Target, a DUF1488 domain-containing protein from Burkholderia: MARSSSKKPPARPAPKYVDGVVFTLAMRTGDVEVIGIPFEHRGRTRAVHAVVGLDDVQCYAVSDVLLGMHVPKSEASTIEASRAAAIATLDNITDESWADAFESARAATAQ

Starting binder, a nanobody (VHH) numbered sequentially along its chain: EVQLVESGGGLVQAGGSLRLFCAASGFPISRYVMAWLRQAPGKRREWVATITKGGTLWYADSVKDRFTISRDNAKNTVSLQMNSLKPEDTAIYFCARLSYSEEHGYLFIISYWGQGTQVTVSS

Here is the predicted structure of the unmutated complex.
Amino acid sequence: MARSSSKKPPARPAPKYVDGVVFTLAMRTGDVEVIGIPFEHRGRTRAVHAVVGLDDVQCYAVSDVLLGMHVPKSEASTIEASRAAAIATLDNITDESWADAFESARAATAQ
Amino acid sequence: EVQLVESGGGLVQAGGSLRLFCAASGFPISRYVMAWLRQAPGKRREWVATITKGGTLWYADSVKDRFTISRDNAKNTVSLQMNSLKPEDTAIYFCARLSYSEEHGYLFIISYWGQGTQVTVSS
């Protein structure tokens, strides 16, 4: 039998602790500031950031912090999986192909 | 009209405590992810803490176990309790509303912020 007890409000979820960086995403609709968790990969700072603006973070993605460019196929349901997916994408891109994409993105953001 | 007004800043000795408040008007904070950011002179803006609509709390590692974000939906306010303050915490602190962009579906967008409140921690 359940004992008689004073009921407390439901406890809030345990806090999460991360490094966070504020940076600018270069979006087709204009620049926006976002919060991400940075990591280094091949000499560049990337960041994992939340992609859902509702109560619960449903998905994460990775963007390049300097350029504000999304890393394709980086979407995942956890921070770790998103980072791993981004690294897989970036490791499959040749240095020449990356240089071309970087130059195109730089030119577009410089307009 | 959306407004965020920060208050509670001031000068405090290292090891001290301070509580910041953010009064929101023009929207109900219960429907948004809210955050605190800070910017020290000559530095980039730095994220400090986030409280989601569902109450999940996120903190920067640099403030772990020292800062607590909370909100009072009835008063439409967000608070930041800062304990064990260090000179490195000296900054202008900003309250921010984060929003979701349907075009991208993936991003928290910092859509509004206030004028900020100065926190100065003396050694």
């Amino acid at each position: 039998m359940a004992r008689s007890s004073s009921k407390k409000p439901p406890a809030r979820p345990a806090p999460k602790y991360v490094d966070g960086v504020v940076f600018t995403l270069a979006m087709r609709t204009g620049d926006v500031e976002v919060i991400g968790i940075p990591f280094e990969h091949r000499g560049r700072t990337r960041a994992v950031h939340a992609v859902v603006g509702l109560d619960d973070v449903q998905c994460y993605a990775v963007s390049d912090v300097l350029l504000g460019m999304h890393v394709p196929k980086s979407e995942a349901s956890t921070i770790e999986a998103s980072r791993a997916a981004a690294i897989a994408t970036l490791d499959n891109i040749t240095d020449e192909s990356w240089a071309d994409a970087f130059e195109s993105a730089r030119a577009a953001t410089a307009q | 009209e959306v407004q965020l007004v920060e208050s509670g800043g001031g000068l405090v000795q290292a090891g001290g405590s301070l509580r910041l408040f953010c009064a929101a008007s023009g929207f109900p904070i219960s429907r948004y992810v809210m955050a605190w950011l800070r910017q020290a002179p000559g530095k980039r803006r730095e994220w400090v803490a986030t409280i989601t609509k569902g109450g999940t709390l996120w903190y920067a590692d640099s403030v772990k176990d020292r800062f607590t974000i909370s909100r009072d939906n009835a008063k439409n306010t967000v608070s930041l309790q800062m304990n064990s303050l260090k000179p490195e915490d000296t900054a202008i602190y900003f309250c921010a509303r984060l929003s979701y962009s349907e075009e991208h579906g993936y991003l928290f967008i910092i859509s509004y912020w206030g004028q900020g409140t100065q926190v100065t921690v003396s050694s």

All structures and binding effects described here are computed predictions, not measurements.

## Trial 1: F108V

Which direction does binding move with F108V, in the binder's CDR3 loop?

Result: Upward, in the prediction. Valine keeps the phenylalanine's contact with target A50 and adds one with target L54. A compact hydrophobic side chain may fit beside this target strand more easily than a ring does. F108V enters the baseline.

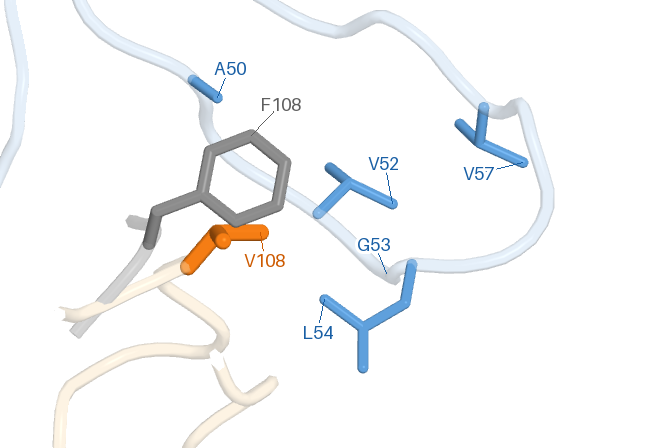
F108V near target A50, V52 and L54, with the old side chain in gray, the new one in orange and target residues in blue. Only one of the repeated predictions is pictured each time, with dashes for its possible hydrogen bonds; the text goes by what most predictions agree on, which may be fewer bonds.

## Trial 2: L107R

Does L107R, one position earlier in CDR3, affect how the binder binds the target?

Result: It seems to: predicted binding improves greatly. Leucine lies against target L25 and M27, whereas arginine meets L25, H49 and V51. Elsewhere, binder W113 loses contact with target E33. The site may suit a long side chain that offers both a nonpolar stretch and a polar tip. L107R joins the baseline.

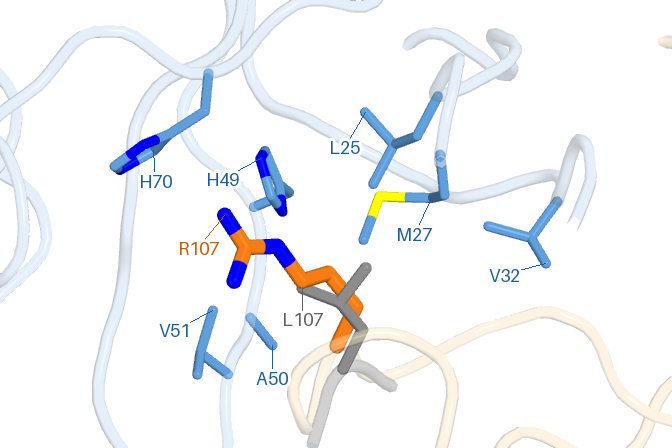
L107R among target L25, M27, H49, V51 and H70.

## Trial 3: I110N

Does I110N, also in CDR3, make the binder bind better?

Result: No, it is predicted to bind far worse. Isoleucine rests against target V22, E33 and I35, and its backbone hydrogen-bonds to that of E33. Asparagine touches only target V32, and the binder shifts position. A polar amide is probably a poor match for this largely hydrophobic patch. The baseline keeps I110.

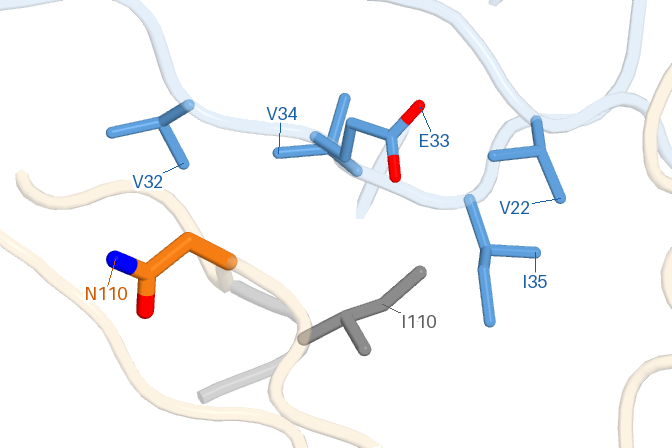
I110N beside target V22, V32, E33 and I35.

## Trial 4: W58Q

Which way does binding go with W58Q, in the binder's CDR2 loop?

Result: Downward, as modelled. Tryptophan spans target K16, V18 and I79. Glutamine retains only K16, adding a hydrogen bond to the backbone of target P15. The binder moves, losing the salt bridge from its R45 to target E33 and the backbone bond from its L57 to target K16. New framework contacts around target V22 apparently do not compensate, and W58 stays.

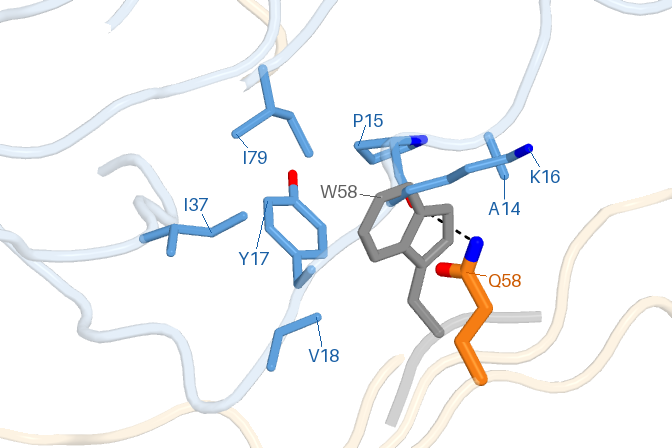
W58Q with target P15, K16, V18 and I79.

## Trial 5: W58F

Is binding any better with W58F, which puts a smaller aromatic ring there?

Result: No, computed binding is much weaker. Phenylalanine touches target K16 but misses V18 and I79. Binder D61 also stops nestling against target V18 and sits close to target D19, another negative charge. Aromatic character alone seems insufficient without tryptophan's reach. The baseline is unchanged.

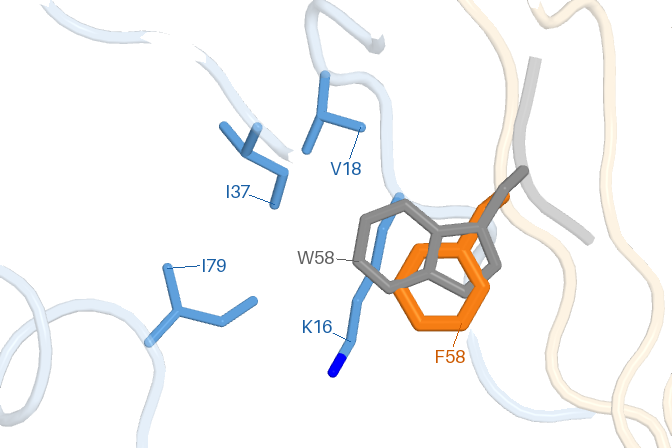
W58F near target K16, V18, I37 and I79.

## Trial 6: H104D

Does the CDR3 change H104D have an effect on binding?

Result: It appears to: predicted binding weakens. Histidine contacts target M27, T29 and V32, with a hydrogen bond to T29, while aspartate keeps only M27. Binder L98 and Y100 lose hydrophobic contacts too, although others form around target V52. The short, charged side chain probably covers this surface less well. H104 remains.

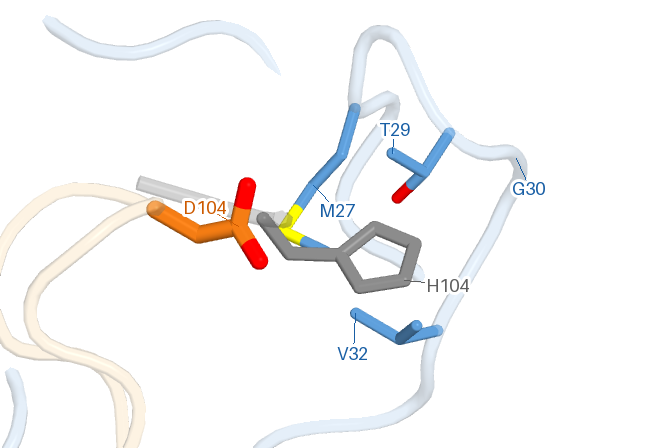
H104D beside target M27, T29 and V32.

## Trial 7: I110S

Where does I110S, in CDR3, take binding?

Result: Sharply downward, by prediction. The variant has no reliably modelled position on the target, so serine's contacts cannot be described. As with asparagine, the likely cost is the hydrophobic bulk that isoleucine sets against target V22 and I35. The change is dropped.

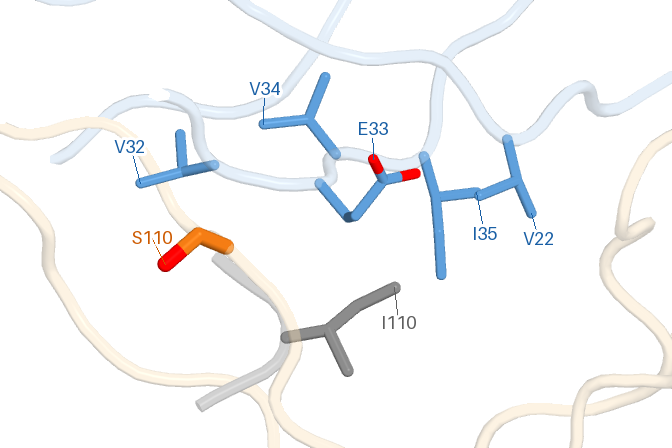
The site of I110S, with target V22, E33 and I35.

## Trial 8: Y106W

Does Y106W, an exchange of aromatic side chains in CDR3, alter binding?

Result: It seems to: modelled binding improves. Both residues make the same backbone hydrogen bond with target V52, so direct contacts do not explain the gain. Nearby, binder R107 trades contact with target H49 for a hydrogen bond to H70, and binder H104 no longer rests on target T29. The larger ring may adjust how the loop sits. Y106W is carried forward.

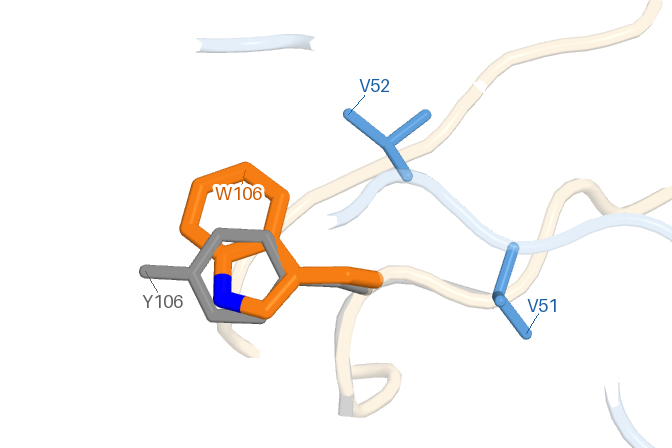
Y106W next to target V51 and V52.

## Trial 9: Y100I

Does Y100I, in CDR3, strengthen binding?

Result: No, binding is expected to weaken. Both side chains touch target V52, but only tyrosine hydrogen-bonds to target D56. Isoleucine has no polar group to offer that carboxylate, which plausibly explains the decline, though the loop's contacts around target M27 and T29 also rearrange. The baseline retains Y100.

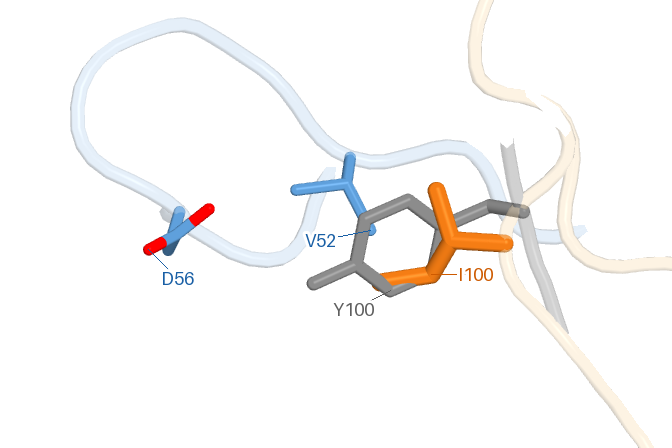
Y100I with target V52 and D56.

## Trial 10: S101Y

In which direction does the CDR3 change S101Y move binding?

Result: Far downward, in the prediction. Serine has no consistent target contact, while tyrosine reaches target M27 and hydrogen-bonds to T29. Other contacts form too, but binder W58 loses target I79, binder Y100 loses target V52, and binder E103 loses its bond to T29. Accommodating the ring seems to disturb a better arrangement. S101 stays.

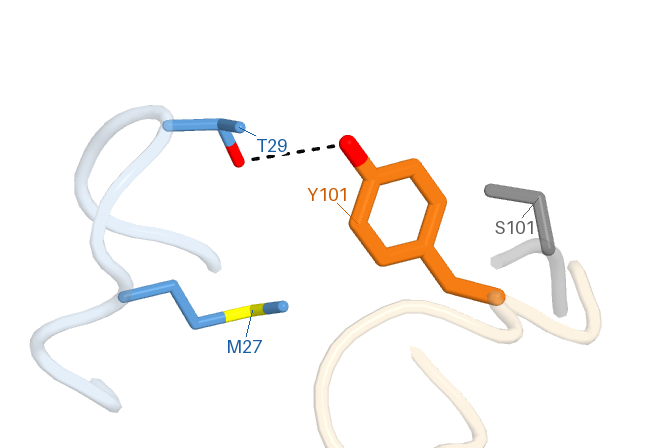
S101Y near target M27 and T29.

## Trial 11: V108W

Does V108W, in CDR3, make a difference to binding?

Result: Apparently so: computed binding weakens. Tryptophan preserves valine's contact and backbone bond with target A50, reaches V51 and V52, and hydrogen-bonds to the target's Q58. Meanwhile, binder R107 loses its bond to target H70. Together with the earlier phenylalanine, this suggests that bulk here strains the loop's fit despite added contacts. The baseline keeps V108.

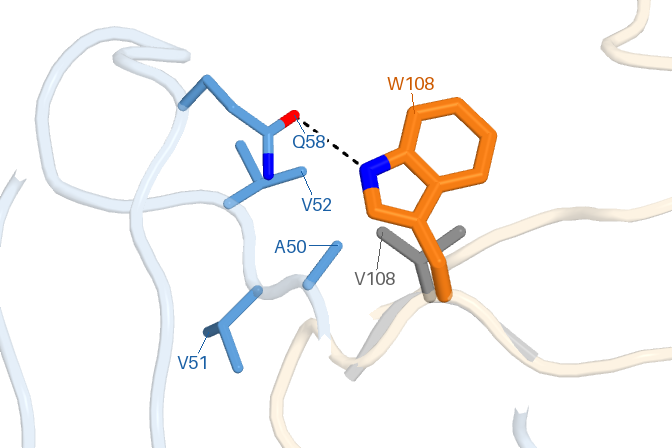
V108W alongside target A50, V51, V52 and Q58.

## Trial 12: W58Y

Does the binder hold the target better with W58Y, in CDR2?

Result: No, predicted binding drops. Like glutamine and phenylalanine, tyrosine keeps target K16 but gives up V18 and I79. Binder D61 also loses its packing against target V18. Tryptophan's double ring appears best able to bridge this patch, and it stays.

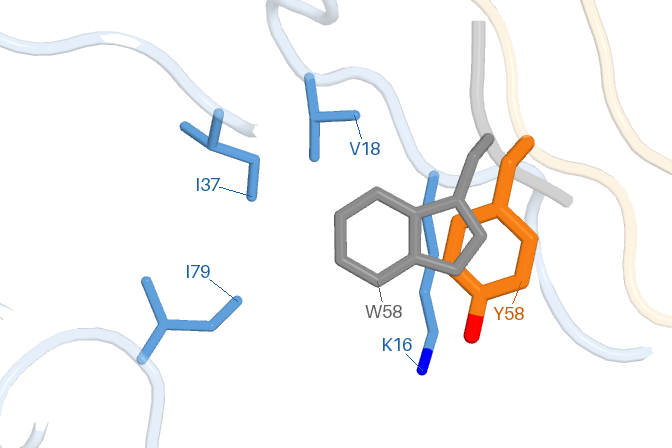
W58Y among target K16, V18, I37 and I79.

## Trial 13: T56E

Which way does binding move with T56E, in CDR2?

Result: Nowhere much; the prediction stays about flat. Threonine only grazes target P13 and K16. Glutamate forms a salt bridge with K16, while binder E103 loses its backbone hydrogen bond to target T29. The two may offset each other, or the charge pair may gain little over contact with water. T56 remains in the baseline.

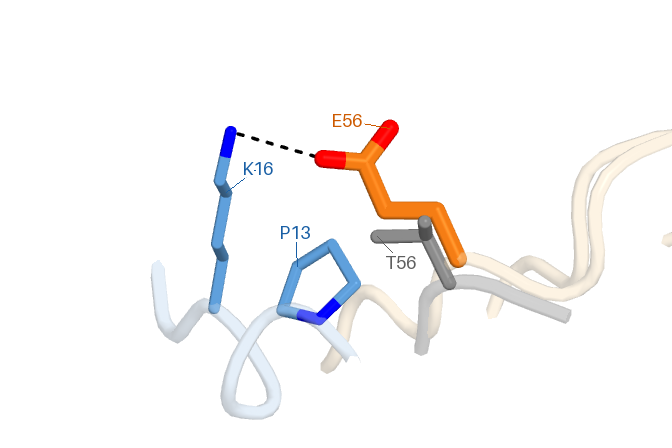
T56E beside target P13 and K16.

## Trial 14: L98I

Is binding affected by L98I, near the start of CDR3?

Result: It seems so: modelled binding falls steeply. Leucine sits against target I35, which isoleucine scarcely reaches. Binder W58, E103 and R107 also lose contacts with target I79, T29 and H70, respectively. The two side chains are equal in size, but isoleucine branches closer to the backbone, which may unsettle the fit. L98 is kept.

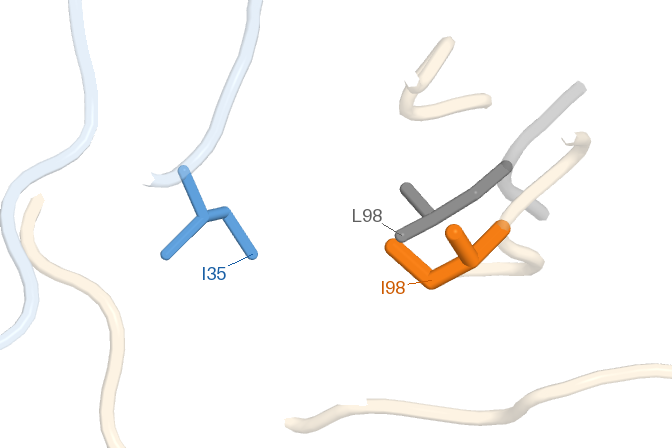
L98I next to target I35.

## Trial 15: V108P

Does V108P, in CDR3, improve binding?

Result: No, the predicted binding is far worse. Proline touches target A50 and L54 but loses valine's backbone hydrogen bond with A50. The backbone bond between binder W106 and target V52 disappears too. Proline lacks an amide hydrogen and restricts the chain's shape, so it probably disrupts this strand pairing, a loss that new bonds to target D55 do not repair. V108 stays.

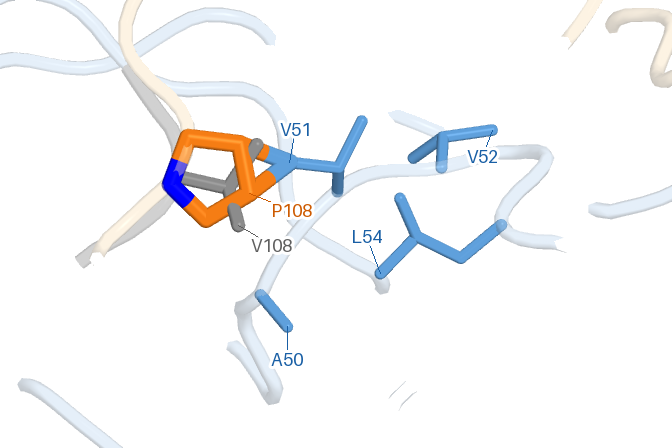
V108P with target A50, V51, V52 and L54.

## Trial 16: R107A

Where does binding go with R107A, in CDR3?

Result: Downward, as computed. In the current baseline, arginine lies against target L25 and hydrogen-bonds to H70. Alanine merely brushes L25 and its neighbours, and binder I110 loses contact with target V22. A methyl group seems too small to occupy this site. The change is not kept.

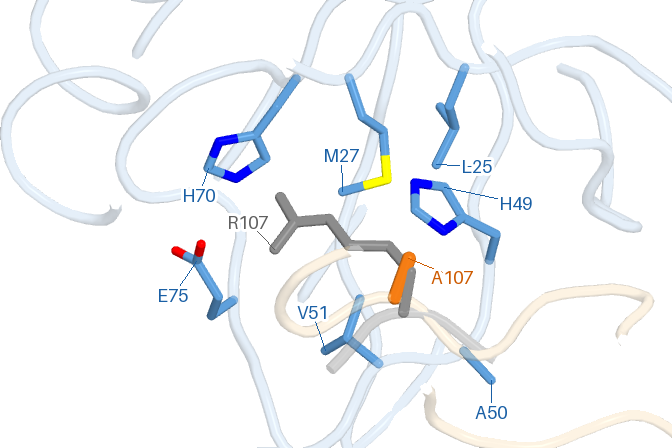
R107A among target L25, M27, H49, V51 and H70.

## Trial 17: L98V

Does L98V, in CDR3, influence binding?

Result: It appears to: predicted binding weakens. Valine makes only glancing contact with target I35, and binder W58, E103 and R107 lose the same contacts as with isoleucine. Both replacements branch next to the backbone, supporting the idea that leucine's shape and reach matter. The baseline is unchanged.

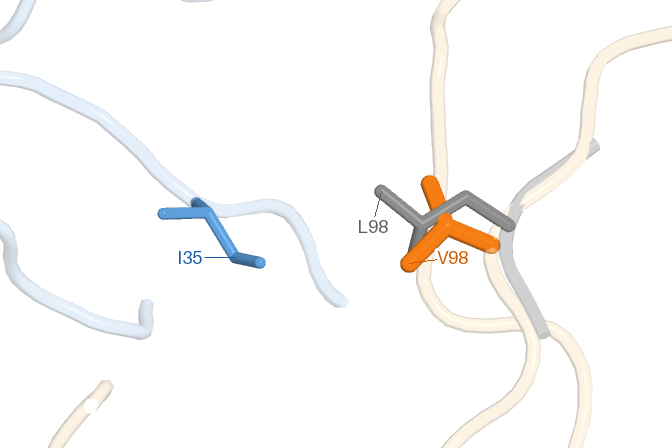
L98V beside target I35.

## Trial 18: R107Y

Does R107Y, in CDR3, make for a better binder?

Result: No, binding is predicted to stay about the same. Tyrosine lacks arginine's hydrogen bond to target H70, but keeps L25 and adds M27, H49 and V51. Broader packing may replace the bond, so a positive charge does not appear essential. R107 remains in the baseline.

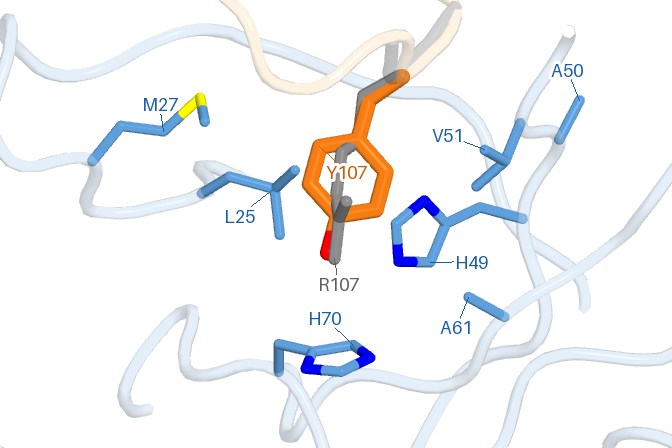
R107Y with target L25, M27, H49, V51 and H70.

## Trial 19: L57Q

Which direction does binding take with L57Q, in CDR2?

Result: Neither; modelled binding is roughly level. Glutamine loses leucine's contact with target P15 but preserves the backbone hydrogen bond with target K16. This position probably contributes mainly through its backbone. The baseline keeps L57.

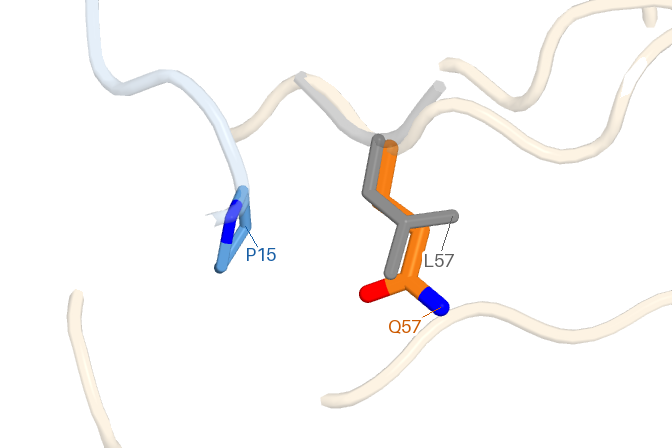
L57Q near target P15.

## The best design

The best design carries F108V/L107R/Y106W. It is predicted to bind far better than the starting nanobody, and its interface is modelled with confidence.

Final sequence: EVQLVESGGGLVQAGGSLRLFCAASGFPISRYVMAWLRQAPGKRREWVATITKGGTLWYADSVKDRFTISRDNAKNTVSLQMNSLKPEDTAIYFCARLSYSEEHGWRVIISYWGQGTQVTVSS

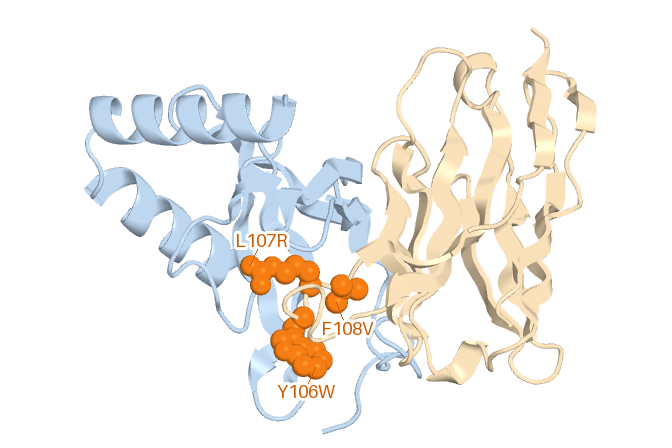
The whole final complex, with the target in pale blue, the binder in pale orange and the side chains of F108V/L107R/Y106W as orange spheres.

## What does this target want from a binder?

The predictions favor backbone pairing with the target's strands, supported by well-fitted side chains. Binder L57, Y59 and D61 pair with target K16 and V18, while binder W106, V108 and I110 pair with target V52, A50 and E33, respectively.

Among the side chains tried, they favor tryptophan at binder position 58 to span target K16, V18 and I79, leucine at 98 to reach target I35, and isoleucine at 110 to cover target V22 and I35. CDR3 also fares best with tryptophan at 106, a large side chain with a polar end, arginine or tyrosine, at 107, and compact valine at 108. Binder Y100 and H104 are worth keeping, whereas positions 56 and 57 tolerate the polar changes tried.

The predictions argue against smaller side chains at binder position 58, branching next to the backbone at 98, tyrosine at 101, aspartate at 104, leucine or alanine at 107, proline or large rings at 108, and small polar residues at 110. They give little reason to add contacts at the expense of those already holding the loops against the target.